# Side-chain chemistry at a nanobody interface with a GFA family protein

The site considered here, on a GFA family protein from Pseudomonadota, mixes aromatic and aliphatic side chains with charges of both signs. A binder must cover the nonpolar surface without depriving nearby charged groups of water or a partner.

Target sequence: MLLKGSCHCRAVRFSVRSHTPVPYLHCYCSICRKTAGGSGSAINILGEAASLKITGKAHVAVYRPRRGLRHFCRKCGSALWISDARWAEWVYPFASALDTPLPVPRERQHILLDSKAPWVRVPSGGGEKRFRGYPREAIIDWHRKRKLLAP

Starting nanobody, numbered sequentially along the chain: QVQLVESGGGLVQAGGSLRLSCAASRRLSDSYPMAWFRQAPGKEREFVAKIAWFGGITTYGDSVKGRFTISRDKGKNTVYLQMDSLKPEDTAVYYCAAIQFLYPFRYGDEYDYWGQGTQVTVSS

Predicted starting complex, target first:
């Protein structure tokens, strides 16, 4: 599935292919919480690094809090994607930066809850799974088992 | 939990070949990388080979490119390292490693599971 994304001011636009486009995985780590500027979590989509095409690359700025590189628009501040040299075959668009409609998840996972801000409520019930750290099920296997892989 | 068990190490003359195996105690996703590392006495652990996902993309350390081949057998939960044209410098304990979950926000060690290692000794 070809995903198209942009920053709010549209100085940066990009496209990336993903076989796993469902935004089911909510990350509550301190980096996601602080750099995404949302309601306490962020979602990244697993994309093929070789397929990434960027327009307005001169406006892309980079922040490296740990081992991953967080790419954002220097003009408007929009978070765009993460890259990581340890996993160079992948790139991780933020779901919030994608203009292509994503499939609506019927179930969700909430990860790295040890770093969750205390005012953030995590949904509960039959379609919600909670993890203090990382889950055991791979993103690709989660899609495969549910027949949600995209070409 | 997953246990990784390496086998196939031993003594071999320079120029020879060995095939290492890494068996997982249960099925691992072929979506996540599995890797081989090695450590010679008094040296830091060195990356040897990685097999990633979607079509079996492989990556090799510079010192082993063209001599070593990583492969996998999904039916047996096994990853292999074929080592050809062995040199005395390849003498080390070889470790298999695997990731339970790959996501861009990983902190600490890159791999979740490590085997106990298998000794490879290459005589001149």
């Amino acid at each position: 599935m070809l995903l198209k994304g942009s920053c709010h001011c549209r100085a940066v636009r990009f496209s990336v292919r993903s076989h796993t486009p469902v935004p089911y995985l909510h990350c509550y780590c301190s980096i996601c919480r602080k750099t995404a500027g949302g309601s306490g979590s962020a979602i990244n989509i697993l994309g093929e690094a070789a397929s990434l095409k960027i327009t307005g690359k001169a406006h892309v700025a980079v922040y490296r809090p740990r081992r991953g590189l967080r790419h954002f628009c220097r003009k408007c501040g929009s978070a765009l994607w993460i890259s990581d040299a340890r996993w160079a075959e992948w790139v991780y668009p933020f779901a919030s930066a994608l203009d292509t409609p994503l499939p609506v998840p019927r179930e969700r996972q909430h990860i790295l809850l040890d770093s969750k801000a205390p005012w953030v409520r995590v949904p509960s019930g039959g379609g919600e799974k909670r993890f203090r750290g990382y889950p055991r099920e791979a993103i690709i296997d989660w899609h495969r088992k549910r027949k949600l892989l995209a070409p | 939990q997953v246990q990784l068990v390496e086998s196939g190490g031993g003594l071999v003359q320079a120029g020879g070949s060995l095939r290492l195996s890494c068996a997982a105690s249960r099925r691992l996703s072929d979506s996540y990388p599995m890797a081989w590392f090695r450590q010679a006495p008094g040296k830091e652990r060195e990356f040897v080979a990685k097999i990633a996902w979607f079509g079996g993309i492989t990556t090799y350390g510079d010192s082993v490119k063209g001599r070593f081949t990583i492969s996998r057998d999904k039916g047996k939960n096994t990853v292999y390292l074929q080592m050809d044209s062995l040199k005395p410098e390849d003498t080390a304990v070889y470790y298999c490693a695997a990731i339970q979950f790959l996501y861009p926000f990983r902190y600490g060690d890159e791999y979740d599971y490590w085997g106990q290692g298998t000794q490879v000794t290459v005589s001149s």

All structures and outcomes that follow are computed, and none is measured. Each variant is compared with the working design, the best obtained up to that point.

## Arg26 to Lys and Ser31 to Tyr

Taken together, these CDR1 mutations appear to disfavor predicted binding. Arg26 has no persistent contact, whereas Ser31 touches target Ile140 and hydrogen-bonds to target Asp141. Tyrosine may not preserve that short-range bond, but the variant cannot be placed reliably.

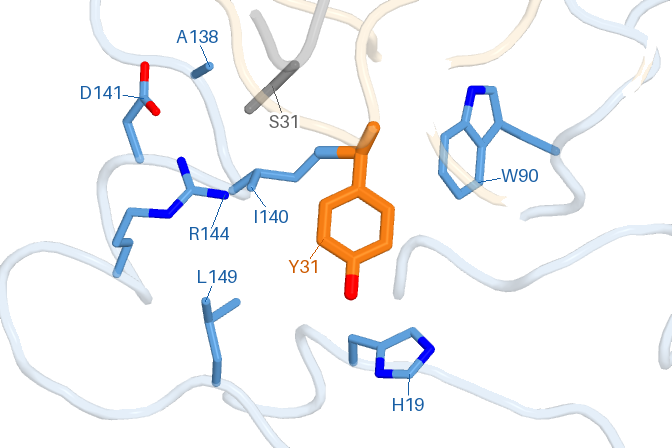
Ser31 to Tyr near target Ile140 and Asp141, with the old side chain gray, the new one orange and target residues blue. The close-ups each come from a single predicted structure, whose polar contacts are dashed; the discussion ignores those that don't recur across predictions.

## Gln100 to Glu

This CDR3 variant is predicted to bind more loosely than the working design. Gln100 rests against target Arg136. Although a carboxylate might seem to suit an arginine neighbor, no dependable complex emerges, and the contacts do not explain why.

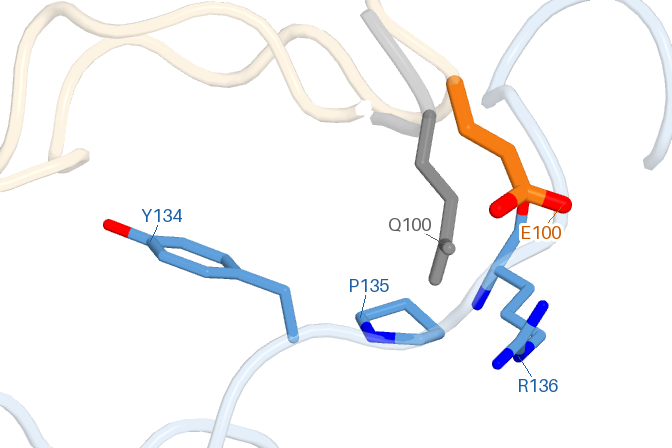
Gln100 to Glu beside target Tyr134, Pro135 and Arg136.

## Gly55 to Leu

Introduced into CDR2, leucine improves the predicted affinity. Glycine makes no lasting contact, while Leu55 reaches target Glu48, Glu89 and Trp90. Covering the indole and the glutamate methylenes plausibly outweighs the loss of contact between binder Trp53 and target Ile140. This becomes the working design.

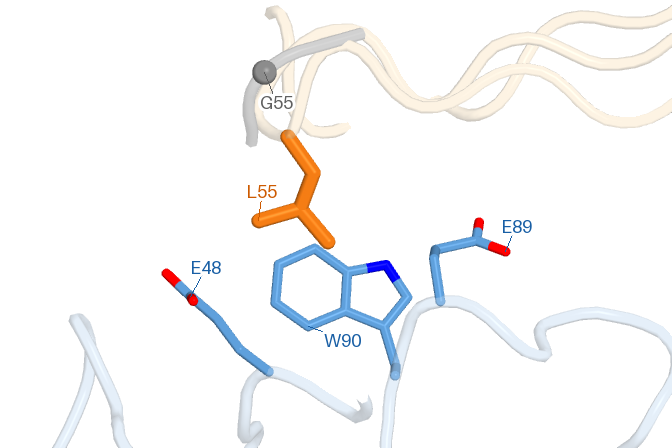
Gly55 to Leu with target Glu48, Glu89 and Trp90.

## Ile57 to Thr and Ile99 to Lys

As a pair, these mutations appear to weaken modelled binding. In CDR2, threonine retains the contact of Ile57 with target Glu89. In CDR3, lysine loses the contact of Ile99 with target Trp87. Both reduce hydrophobicity, and either could be responsible.

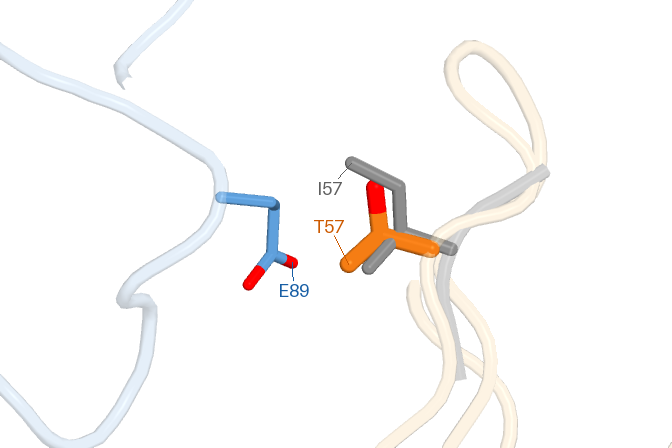
Ile57 to Thr beside target Glu89.

## Leu55 to Trp, Pro104 to Thr and Tyr111 to Thr

This variant is predicted to bind far more loosely, and its placement is uncertain. It enlarges the side chain against target Trp90, removes a rigid proline from beside target Ile82 and Tyr92, and takes an aromatic partner from target Trp87. These effects cannot be separated.

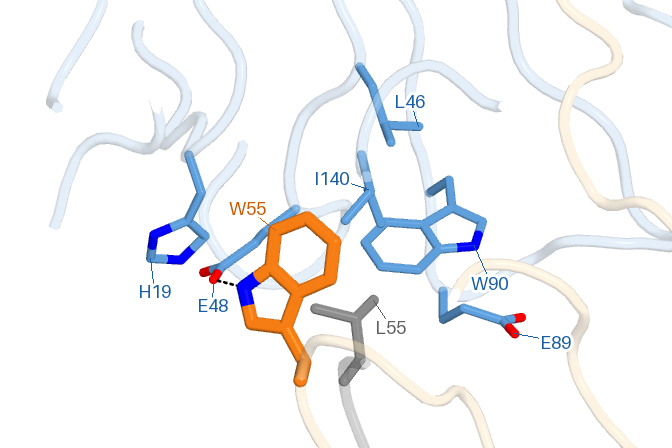
Leu55 to Trp near target Glu48, Glu89 and Trp90.

## Ile99 to Lys, Gln100 to Glu and Arg106 to Tyr

Introduced together into CDR3, these mutations raise the computed affinity. Lys99 here keeps contact with target Trp87, and Glu100 stays against target Arg136 but loses the hydrogen bond to its backbone. Arg106 has backbone-mediated bonds to target Arg86 and Tyr134, whereas Tyr106 touches target Ile31 and hydrogen-bonds to target Arg70.

Removing a positive charge near these arginines may help, as may pairing Lys99 with Glu100, but neither idea is tested separately. All three mutations enter the working design.

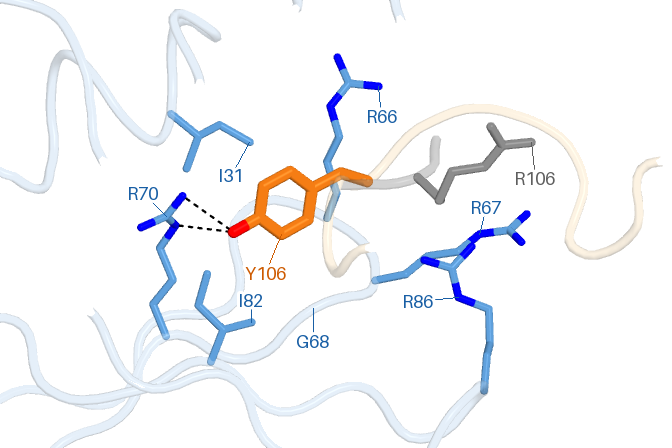
Arg106 to Tyr among target Ile31, Arg70 and Arg86.

## Ser31 to Tyr and Phe105 to His

In combination, these mutations appear to strongly disfavor modelled binding. Tyr31 reaches target Leu46 and Trp90 but forfeits the bond to target Asp141. Phe105 lies against target Cys27, Cys29 and Cys32, and histidine gives up Cys29 while bonding to target Arg70. The new contacts apparently fail to repay the loss of a polar anchor and a nonpolar ring.

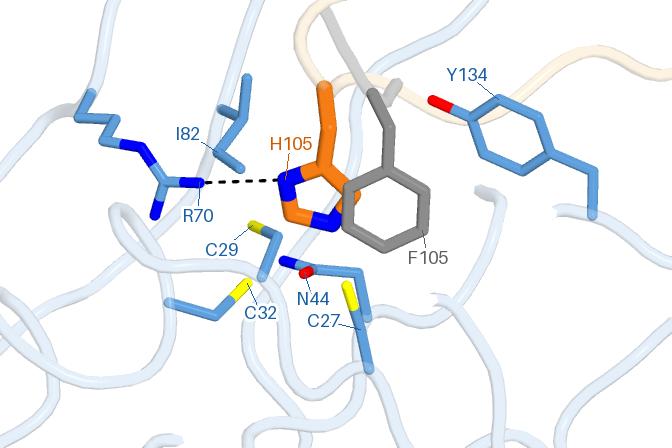
Phe105 to His beside target Cys27, Cys29, Cys32 and Arg70.

## Tyr32 to Thr and Glu110 to Ser

Much looser binding is expected for this variant. Tyr32 in CDR1 only grazes target Asp141, and Glu110 in CDR3 lies against target Arg86; neither shorter replacement holds a contact. The binder shifts, Ser31 loses its hydrogen bond, and binder Arg27 approaches target Arg144. The original residues may therefore help position the loops.

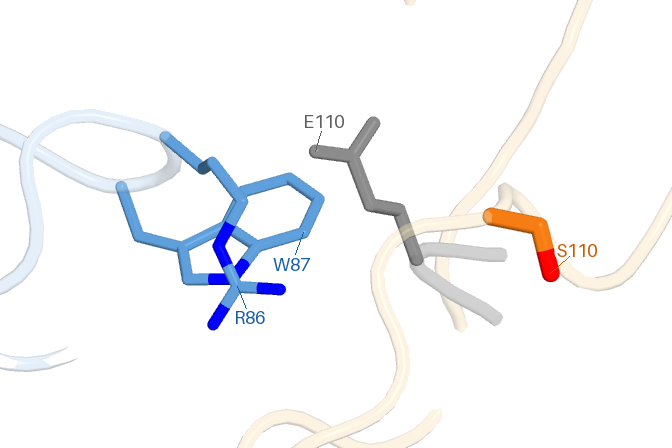
Glu110 to Ser near target Arg86 and Trp87.

## Ser31 to Tyr and Phe54 to Leu

With these mutations, predicted affinity is severely compromised. Phe54 in CDR2 covers target His19, Trp90 and Ile140, whereas leucine merely brushes His19. Tyr31 spreads onto that patch, perhaps displacing the loops. The binder moves, positions 29 and 31 lose their bonds to target Asp141, and Asp30 loses its salt bridge to target Arg144.

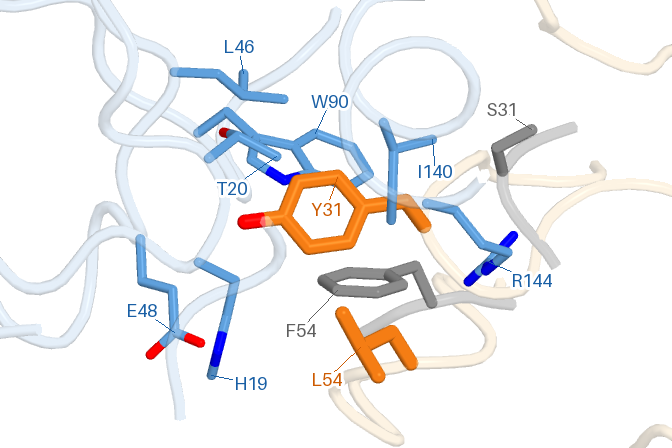
Ser31 to Tyr and Phe54 to Leu near target His19, Trp90 and Ile140.

## Phe101 to Pro and Tyr106 to Asp

Together, these CDR3 mutations appear to reduce predicted binding. Phe101 spans target Tyr134, Pro135, Glu137 and Ala138, of which proline keeps only Ala138. Asp106 exchanges target Ile31 and Arg70 for contact with target Tyr134 and a backbone-mediated bond to target Arg86. It forms no salt bridge that might offset the lost aromatic surface.

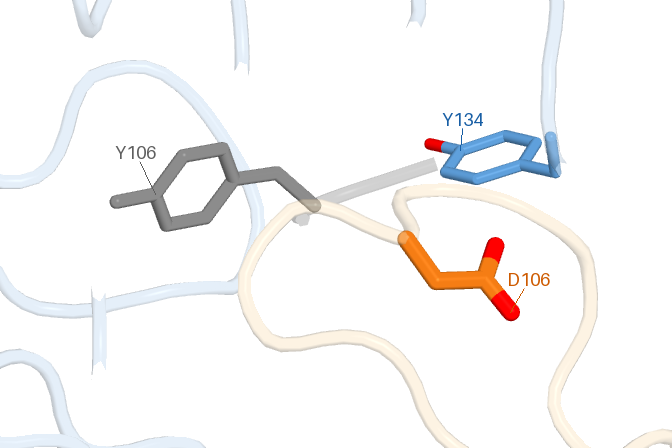
Tyr106 to Asp beside target Tyr134.

## Leu102 to Phe, Phe105 to Gly and Tyr106 to Lys

This variant is expected to bind much more loosely and has no trustworthy modelled position. It adds bulk where Leu102 meets target Trp87, strips the ring from the target cysteines, and returns a positive charge near target Arg70. Any of these could be costly.

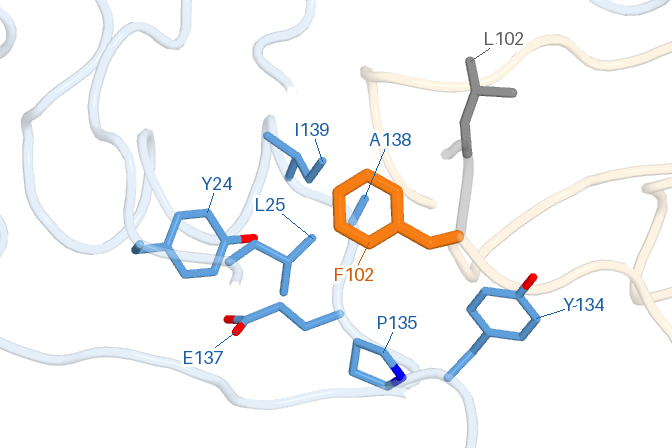
Leu102 to Phe near target Tyr134, Ala138 and Ile139.

## Tyr103 to His

Introduced alone into CDR3, histidine sharply lowers the predicted affinity. Tyr103 sits against target Leu25, Ile111 and Ile139. A smaller, more polar ring may fit this aliphatic patch poorly with the surrounding loops unchanged, although the variant's geometry is too uncertain to confirm this.

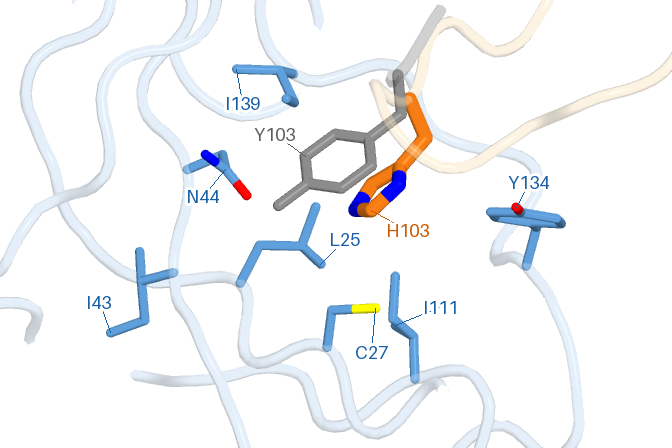
Tyr103 to His among target Leu25, Ile111 and Ile139.

## Ile57 to Thr

Taken on its own, this mutation appears to strongly disfavor computed binding. Ile57 only skims target Glu89, and threonine actually makes fuller contact, so the contacts leave the result unexplained. It does suggest that Thr57 contributed to the earlier decline alongside Lys99.

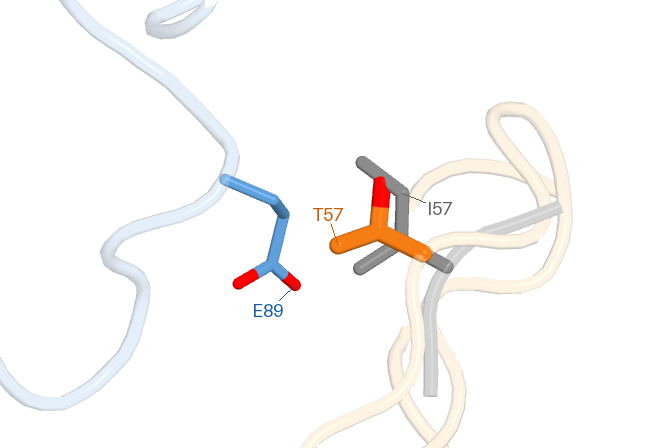
Ile57 to Thr next to target Glu89.

## Pro33 to Gly and Leu55 to Phe

Far looser binding is predicted here, with no reliable arrangement of the partners. Pro33 in CDR1 rests on target Trp87, and glycine removes both that surface and the backbone restraint. Phenylalanine may also be too bulky for the space Leu55 occupies beside target Trp90.

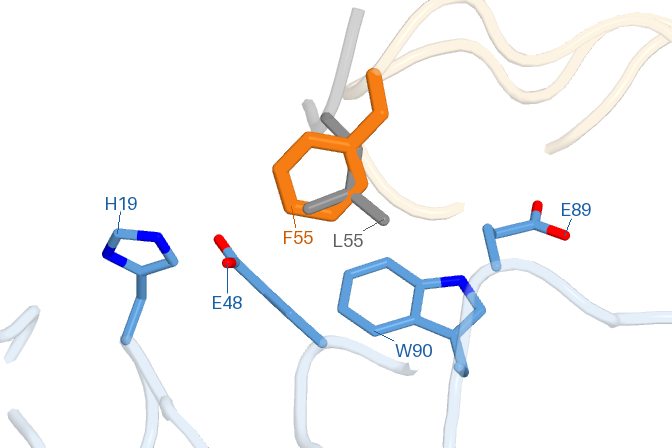
Leu55 to Phe near target Glu48, Glu89 and Trp90.

## Pro33 to Thr and Tyr103 to His

Introduced together, these mutations improve the predicted affinity. Thr33 touches target Trp87 more lightly than proline does and grazes target Glu89. His103 retains target Leu25 and Ile139 and trades target Ile111 for Tyr134. The binder repositions: Leu55 gains target His19 and Ile57 gains target Trp90, while Phe54 leaves Trp90.

Since His103 alone fares badly, Thr33 seems to permit an arrangement that accommodates it. Thr33 is not tested alone, and both mutations are kept.

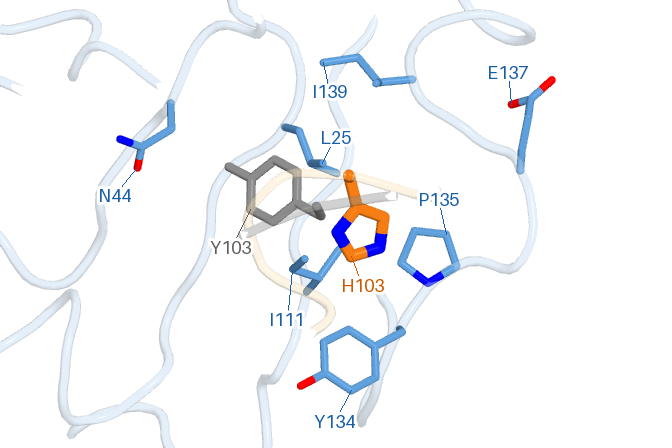
Tyr103 to His with target Leu25, Tyr134 and Ile139.

## What the predictions favor

The best design carries Thr33, Leu55, Lys99, Glu100, His103 and Tyr106. Its interface is modelled with confidence, and its predicted binding is far better than that of the starting nanobody.

Final sequence: QVQLVESGGGLVQAGGSLRLSCAASRRLSDSYTMAWFRQAPGKEREFVAKIAWFLGITTYGDSVKGRFTISRDKGKNTVYLQMDSLKPEDTAVYYCAAKEFLHPFYYGDEYDYWGQGTQVTVSS

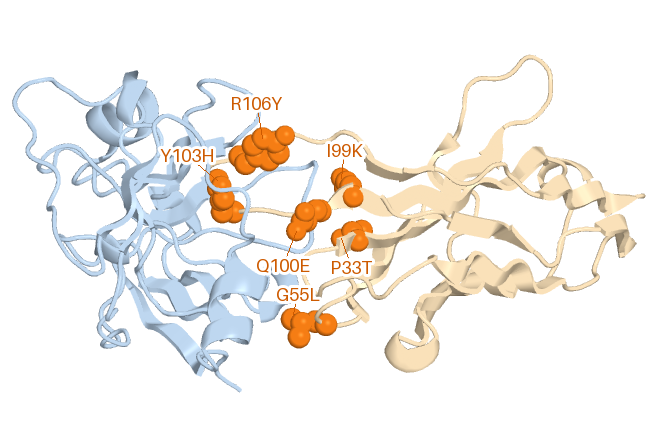
The final complex, with the target pale blue, the binder pale orange and side chains differing from the start as orange spheres.

The predictions favor a largely nonpolar core supplied by CDR3. Phe101 covers target Leu46, Trp87, Trp90 and Tyr92, Pro104 meets target Asn44 and Tyr92, and Phe105 lies against target Leu25, Cys27, Cys32 and Ile111. Position 103 takes a ring against target Ile139, with histidine favored only alongside Thr33. In CDR2, Phe54 covers target His19 and Ile140, while aliphatic Leu55 and Ile57 suit target Trp90.

Around this core, small hydroxyl side chains at 29 and 31 bond to target Asp141. Binder Asp30 pairs with target Arg144, Lys50 with target Glu89, and Asp109 with target Arg67 and Arg86.

The predictions argue against threonine at 57 and, less directly because other mutations accompany them, against tyrosine at 31, aromatics at 55, and replacing phenylalanine at 54, 101 or 105. Mutations at 99, 100 and 103 are best judged in combination, since their predicted effects depend on the rest of the binder.